# Point mutations in a minibinder against RsmD

The target is the 16S rRNA (guanine(966)-N(2))-methyltransferase RsmD from Pseudomonadota.

Target sequence: MSVKIISGLYRGRNLETPEYKGDESPVRPTKSRVREAGFNMLFARTDFADKLCLDLYCGSGAAGIEILSRGAEKVHFVDTDITWARKNAEHCKIPAEQWLSHRSDVLNFTTPDTVDIVFADPPYGQGLAEKTLEHKEQYGQTGTLWLLEVESRLDIDPEAFGFDLLKTKKYGKSTLYLLEQK

Starting binder sequence: EDEELRRHEREYQRIKREFAEAEDEVDENPSEESERRLREVFERLNKAFLKYYAAKQADRRRRRRRRR

Here is the predicted structure of the unmutated complex.
């Protein structure tokens, strides 16, 4: 089971991911396409060189490793289980000064750095997307760009949470939001 | 050296603008053709990025050696 880095310094590297069981197995190829689309949206709006980034609900670390591959300066990985993100960053031989992992509940985490870009891919069905936006001051500042992935059936108004909505795209069960923090 | 970095940066930024246009085209007129165009520009963008990144790292090494 793997996810592949799409572009940049680590293009083509396979990342290990948690095993699926039972009724969740069909969506993995769609997840890779959604990630590619999200980075295309973000990359059209900003340069990644020298950027500090935060990967909330990082899982395998795919988003954070992808932006490092595209020239970002540093990534903070945040998840209650950082095993896979650490393993994948080490396997890719990413310089240790370019990443830190934080085993934490995201809602209780405050970034130690001023960050330019936030990725958030909260688990579906738990109201975490809205709560994460409500806690935006823990993660970013005015001007911070966010790439948020949510269930398509969820109706979120990011502007009500103090974000400018720059672009949104629906990919089946997933919807991507490109946001700028106010 | 500075000229080399600036040349790669200009090429990278030019292709990046072309990529943004291709992405907008897929959004406005999704088709096999517009998506193929986006993929082609993406490949050129990735190549330009690698050249720019390499030039940027070489410049950083030169600046570190000259700086006190």
């Amino acid at each position: 089971m793997s996810v592949k880095i799409i572009s940049g310094l680590y293009r083509g590297r396979n990342l290990e991911t948690p095993e699926y069981k039972g009724d969740e197995s069909p969506v993995r190829p769609t997840k890779s396409r959604v990630r590619e689309a999200g980075f295309n949206m973000l990359f059209a709006r900003t340069d990644f060189a020298d950027k500090l980034c935060l990967d909330l609900y990082c899982g395998s670390g795919a988003a954070g490793i992808e932006i490092l591959s595209r020239g970002a300066e540093k990534v903070h990985f945040v998840d209650t289980d950082i095993t896979w993100a650490r393993k994948n960053a080490e396997h890719c031989k990413i310089p240790a000064e370019q990443w830190l992992s934080h085993r934490s509940d995201v809602l209780n985490f405050t970034t130690p750095d001023t960050v330019d870009i936030v990725f958030a891919d909260p688990p579906y069905g738990q109201g975490l997307a809205e709560k994460t936006l409500e806690h935006k001051e823990q993660y970013g500042q005015t001007g911070t760009l966010w790439l948020l992935e949510v269930e398509s059936r969820l109706d979120i108004d990011p502007e009500a949470f103090g974000f400018d909505l720059l672009k949104t795209k629906k990919y089946g069960k997933s919807t991507l939001y490109l946001l700028e923090q106010k | 050296e500075d000229e080399e970095l600036r040349r790669h940066e200009r090429e990278y930024q030019r292709i990046k603008r072309e990529f943004a246009e291709a992405e907008d085209e897929v959004d406005e007129n999704p088709s096999e053709e517009s998506e193929r165009r986006l993929r082609e520009v993406f490949e050129r963008l990735n190549k330009a990025f690698l050249k720019y990144y390499a030039a940027k790292q070489a410049d950083r090494r030169r600046r570190r050696r000259r700086r006190r």

Nothing here is measured in a laboratory: every structure and every effect is a computational prediction.

## 1. F49I

The prediction for F49I is severely impaired binding to the target. In the starting design, Phe49 on the binder's second helix rests against target residues Gly8, Leu9, Arg70 and Gly71. With isoleucine there, the binder cannot be placed on the target with confidence. Glycines leave backbone exposed, and a flat ring probably covers such a surface in a way that a shorter, branched side chain cannot. The starting design is retained.

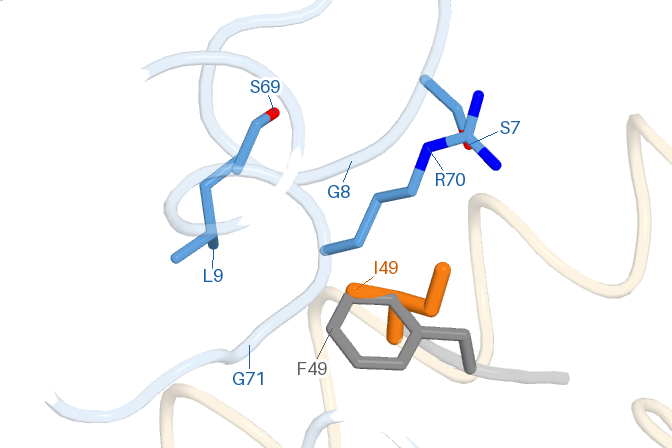
F49I is shown with the old side chain in gray, the new one in orange, and target residues Ser7, Gly8, Leu9, Ser69, Arg70 and Gly71 in blue. Throughout, dashed lines are the polar contacts of just the one model drawn; the description keeps to bonds found in a majority of the models.

## 2. N46E

With N46E in place, the binder is predicted to bind the target better. Asn46, on the binder's second helix, forms hydrogen bonds with the target's Ser7 and Gly8 backbone. Glutamate keeps these, packs against target Ser7 and Arg11, and forms a salt bridge with that arginine. The gain likely comes from adding a complementary charge without giving up the existing polar contacts. N46E is carried forward.

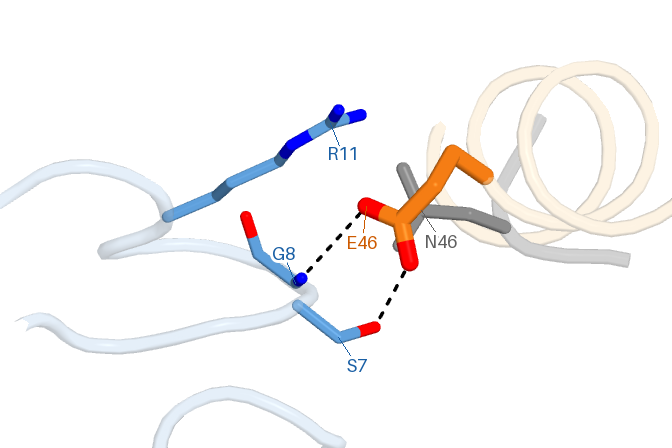
N46E is shown with target residues Ser7, Gly8 and Arg11.

## 3. F49I in the N46E background

Modeling suggests that F49I, versus the best design so far, greatly loosens binding to the target. The mutation again removes the ring that covers the target surface around Leu9 and Gly71, and again no reliable bound arrangement emerges. The salt bridge made by binder Glu46 apparently cannot make up for that loss, and the binder keeps Phe49.

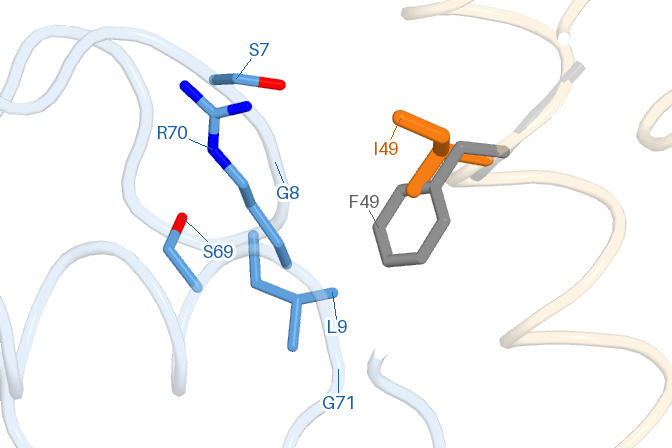
The F49I variant is laid onto the earlier design's pose, with target residues Ser7, Gly8, Leu9, Ser69, Arg70 and Gly71.

## 4. E23Y

Predicted binding to the target under E23Y is improved. In the best design so far, Glu23 on the binder's first helix touches and hydrogen-bonds to target Asn40. Tyrosine gives up that hydrogen bond but lies across target Asn40, Met41, Ala44 and Lys167, a partly nonpolar patch that probably suits a ring better than a carboxylate.

Contacts also shift elsewhere. Binder Phe19 reaches target Ala44, and binder Tyr12 leaves target Phe43 to pack and hydrogen-bond with target Asp47. The salt bridge between binder Glu43 and target Arg11 disappears. E23Y is carried forward alongside N46E.

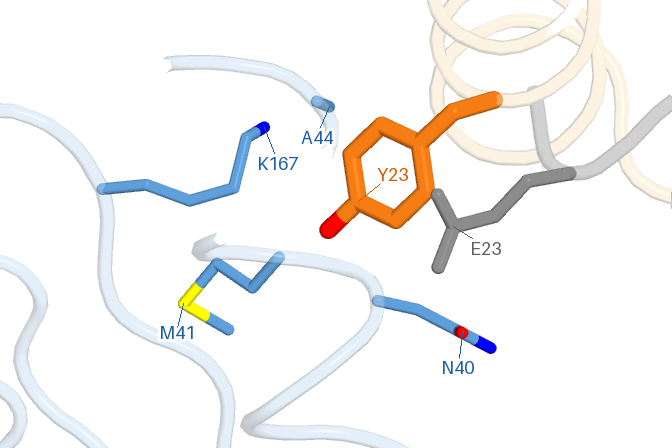
E23Y is shown with target residues Asn40, Met41, Ala44 and Lys167.

## 5. Q13I

Q13I is predicted to have essentially no effect on binding. Gln13, on the binder's first helix, only grazes target Asp47, and isoleucine makes no consistent contact with the target. The position seems to lie at the rim of the interface, where a hydrophobic side chain finds little to cover. The mutation is not kept.

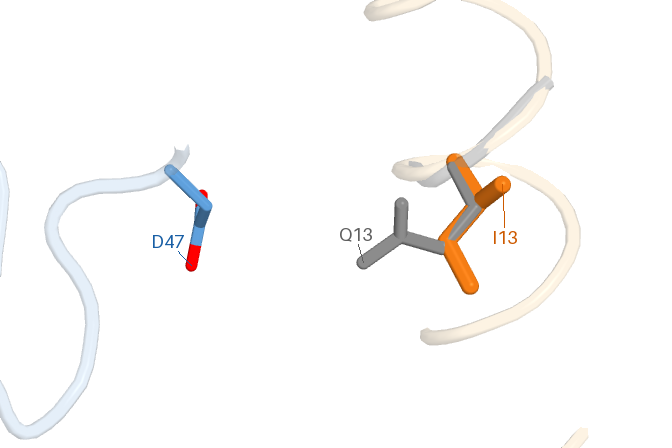
Q13I is shown with target residue Asp47.

## 6. F49W

For F49W, the computed result is impaired binding to the target. In the best design so far, binder Phe49 contacts target Leu9, Arg70 and Gly71. Tryptophan keeps these and also touches target Gly8, while the salt bridge from binder Arg60 to target Glu73 is lost.

The local contacts alone do not explain the decline, although the larger ring may displace the second helix slightly. Taken with the isoleucine variants, this suggests a site that prefers an aromatic ring of phenylalanine's size. Phe49 stays in the binder.

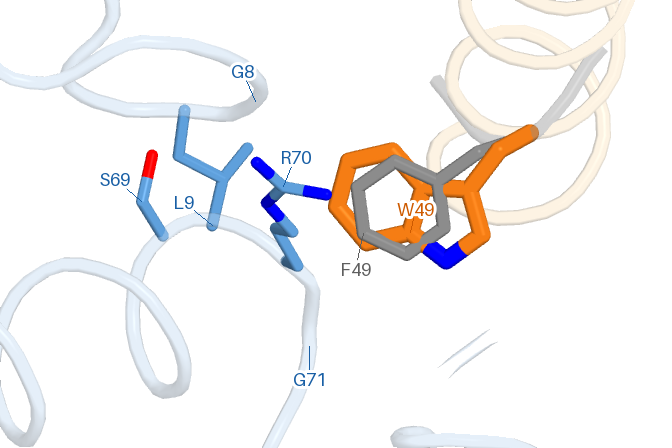
F49W is shown with target residues Gly8, Leu9, Ser69, Arg70 and Gly71.

## 7. L45I

With L45I in place, the binder is expected to bind the target about as well as before. Leu45 on its second helix sits against target Phe43, and isoleucine does the same, so either aliphatic shape appears adequate. Binder Lys16 gains contact with target Asp47, and binder Glu43 regains its salt bridge with target Arg11, without evident benefit. The mutation is not adopted.

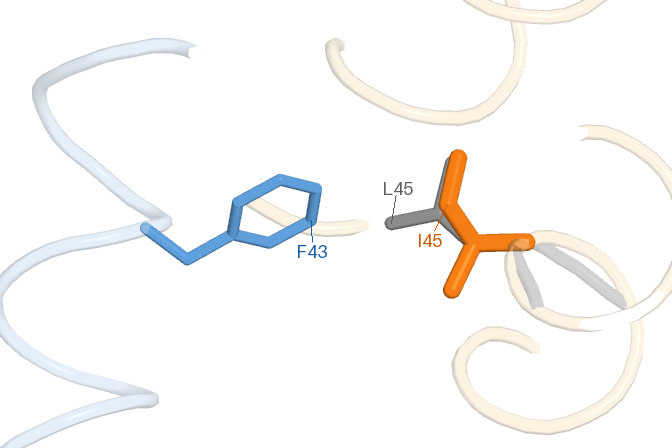
L45I is shown with target residue Phe43.

## 8. K16V

The modeled complex suggests that K16V, versus the best design so far, leaves binding much the same. Lys16, on the binder's first helix, leans on target Phe43 and hydrogen-bonds to the backbone of target Phe43 and Thr46. Valine keeps only the packing, and the hydrogen bond from binder Tyr12 to target Asp47 is also lost. The lysine's hydrogen bonds may be worth little overall, since forming them means restraining a flexible side chain and stripping away some of its water. K16V is set aside.

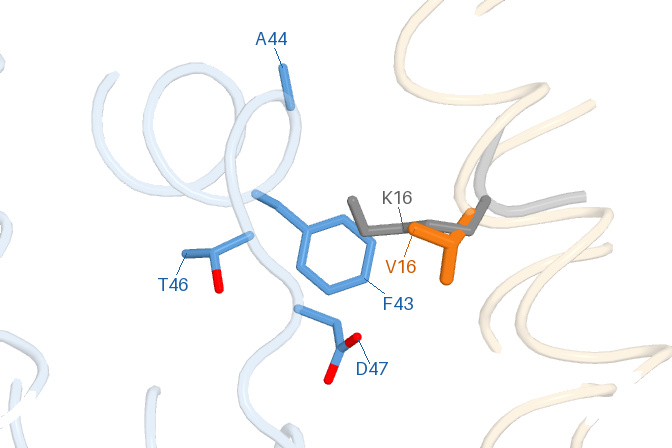
K16V is shown with target residues Phe43, Ala44, Thr46 and Asp47.

## 9. K16H

Under K16H, binding to the target is predicted to improve. Where lysine bonds to the backbone of target Phe43 and Thr46, histidine bonds to that of Phe43 and Asp47, and its packing extends from Phe43 to Thr46 and Asp47. A compact, rigid ring that combines hydrogen bonding with broader packing may fit this surface better than either lysine or valine.

On the second helix, binder Phe42 gains contact with target Ile6 and Phe43, and binder Glu46 gains packing against target Arg11. Binder Tyr12 loses its hydrogen bond to target Asp47. K16H is carried forward with E23Y and N46E.

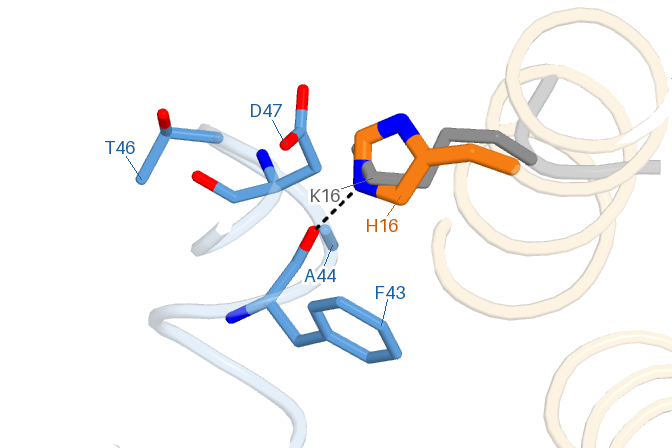
K16H is shown with target residues Phe43, Ala44, Thr46 and Asp47.

## 10. A20S

A20S has no appreciable effect on predicted binding. Ala20, on the binder's first helix, touches target Ala44. Serine preserves that contact and adds a hydrogen bond to the same residue's backbone. The new bond may only repay the cost of taking the hydroxyl out of water. The binder keeps Ala20.

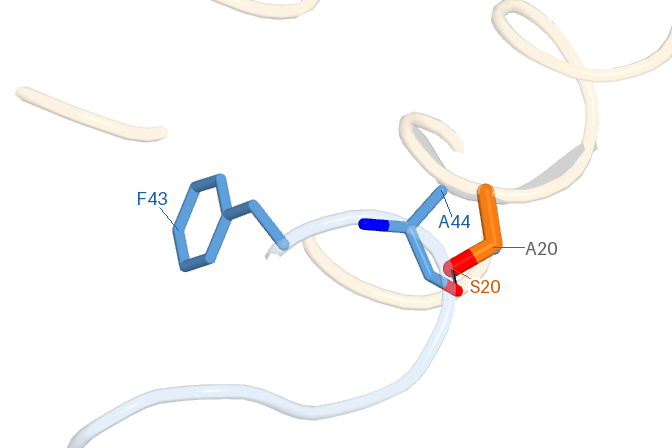
A20S is shown with target residues Phe43 and Ala44.

## 11. Y53V

The prediction for Y53V is impaired binding to the target. Tyr53, on the binder's second helix, lies against target Leu9, and valine still reaches that residue. Further along the helix, however, binder Phe42 loses contact with target Ile6, Phe43 and Arg70. The larger tyrosine may help seat the whole helix, and valine's lower helix propensity could also contribute. The mutation is dropped.

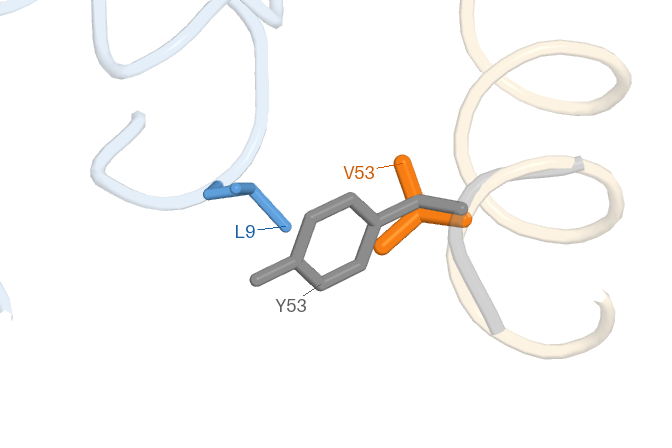
Y53V is shown with target residue Leu9.

## 12. F42D

With F42D in place, the binder is predicted to bind the target less well. Phe42 on its second helix nestles among target Ile6, Ser7, Phe43 and Arg70. Aspartate makes no lasting contact, even with the arginine, and binder Glu46 loses its packing against target Ser7 and Arg11. This partly hydrophobic site seems to need bulk that a short, charged side chain cannot provide. The binder keeps Phe42.

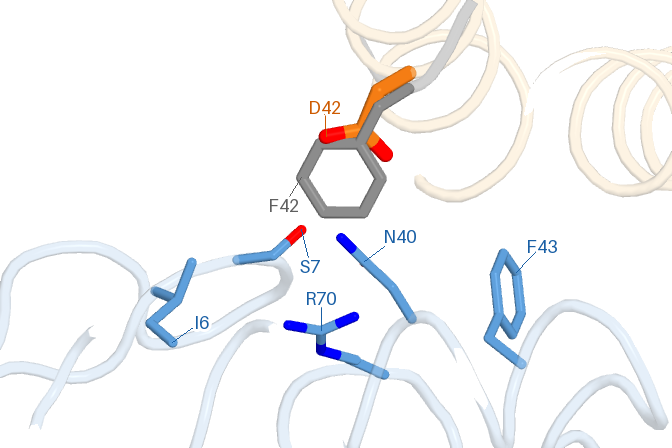
F42D is shown with target residues Ile6, Ser7, Asn40, Phe43 and Arg70.

## 13. E1M

The modeled complex suggests that E1M makes little difference to binding relative to the best design so far. The position is in a loop at the binder's N-terminus, where neither glutamate nor methionine engages the target consistently, which probably accounts for the result. The contact between binder Phe42 and target Ile6 drops out at no apparent cost. E1M is not carried forward.

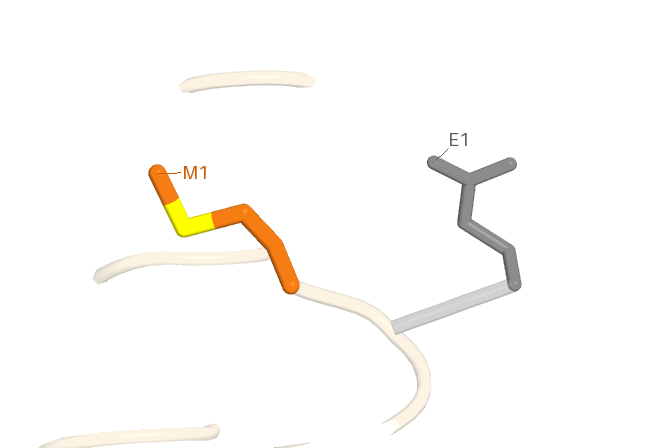
E1M is shown with the old binder laid onto the new pose and no target residue near enough to be drawn.

## 14. L50N

Computed binding to the target under L50N is impaired. Leu50, on the binder's second helix, only brushes target Gly8 and Leu9, and asparagine has no persistent contact. Binder Phe42 also loses target Ile6 and Arg70, and binder Glu46 no longer packs against target Ser7.

The light direct contact hardly explains the outcome. Asparagine favors helices much less than leucine does, so it may unsettle the segment that presents these neighbors. The binder retains Leu50.

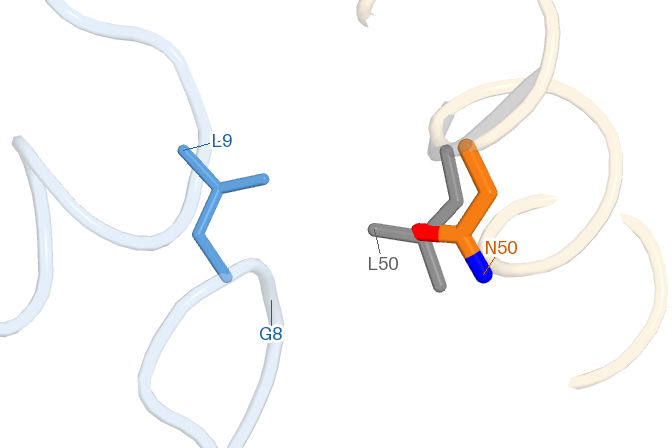
L50N is shown with target residues Gly8 and Leu9.

## 15. E46K

E46K is predicted to weaken binding. Binder Glu46 hydrogen-bonds to the target's Ser7 and Gly8 backbone and pairs with its Arg11. Lysine loses these interactions and brings a positive charge close to that arginine, while binder Phe42 loses contact with target Ile6, Ser7 and Phe43. Glutamate thus fares better than both neutral asparagine and basic lysine, which supports charge complementarity as the reason. The binder keeps Glu46.

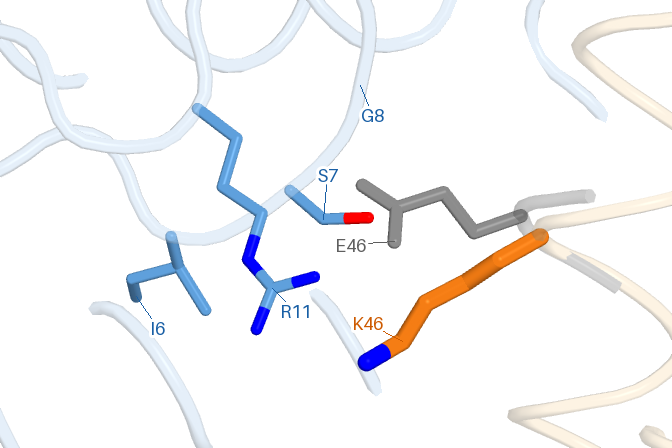
E46K is shown with target residues Ile6, Ser7, Gly8 and Arg11.

## 16. F19K

For F19K, the computed result is severely impaired binding to the target. Phe19, on the binder's first helix, covers target Asn40, Phe43 and Ala44. Lysine instead forms a salt bridge with target Glu36 and a hydrogen bond with target Asn40, but sits near the positive charge of target Arg70.

Binder Tyr12 also loses its packing against target Asp47, and binder His16 loses its contact with target Thr46 and its bond to the Asp47 backbone. The new polar interactions apparently fall well short of offsetting the lost hydrophobic packing and the charge repulsion. The mutation is rejected.

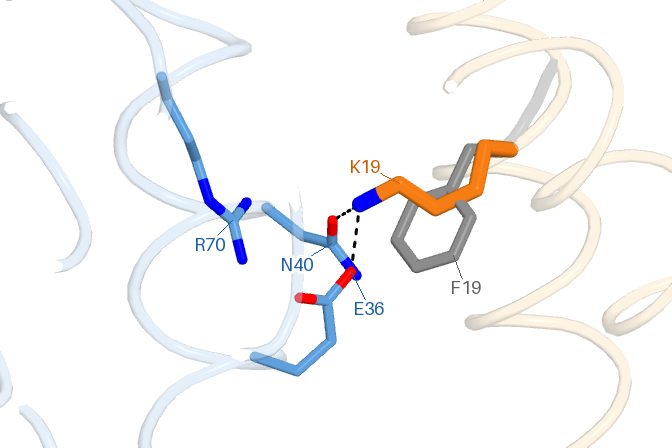
F19K is shown with the old binder laid onto the new pose, alongside target residues Glu36, Asn40 and Arg70.

## Final design and target preferences

The best design overall carries K16H, E23Y and N46E. It is predicted to bind far better than the starting design, and its interface is modeled with confidence.

Final binder sequence: EDEELRRHEREYQRIHREFAEAYDEVDENPSEESERRLREVFERLEKAFLKYYAAKQADRRRRRRRRR

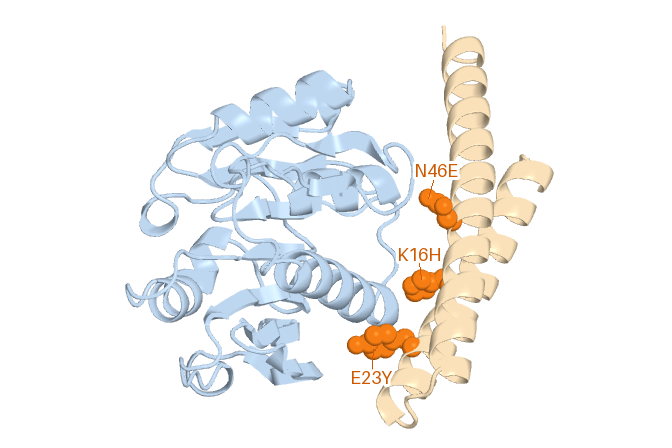
The whole final complex is shown with the target in pale blue, the binder in pale orange, and the side chains changed by K16H, E23Y and N46E as orange spheres.

The predictions favor an interface built on aromatic side chains from both binder helices. On the first, Phe19 and Tyr23 cover the target helix around Asn40 and Ala44, while His16 combines ring packing with hydrogen bonds to the target backbone. On the second, Phe42 fills the site between target Ile6 and Phe43, Phe49 lies over the target's glycine-containing loops, and Tyr53 rests on target Leu9. Binder position 49 is selective, with tryptophan faring worse than phenylalanine and isoleucine far worse.

Beside this core, the predictions favor glutamate at binder position 46, facing target Arg11, and leucine over asparagine at position 50. The final model also has salt bridges from binder Asp27 to target Lys167 and Lys169, and from binder Lys56 and Arg60 to target Asp50, although no variant tests them directly. The substitutions tried at binder positions 1, 13, 20 and 45 make little difference.

The changes to avoid, according to the predictions, are replacing the core rings with small, branched or charged side chains and placing a positive charge at binder position 19 or 46, next to the target's arginines. An added hydrogen bond or salt bridge is not enough by itself, and appears most useful where packing is extended along with it.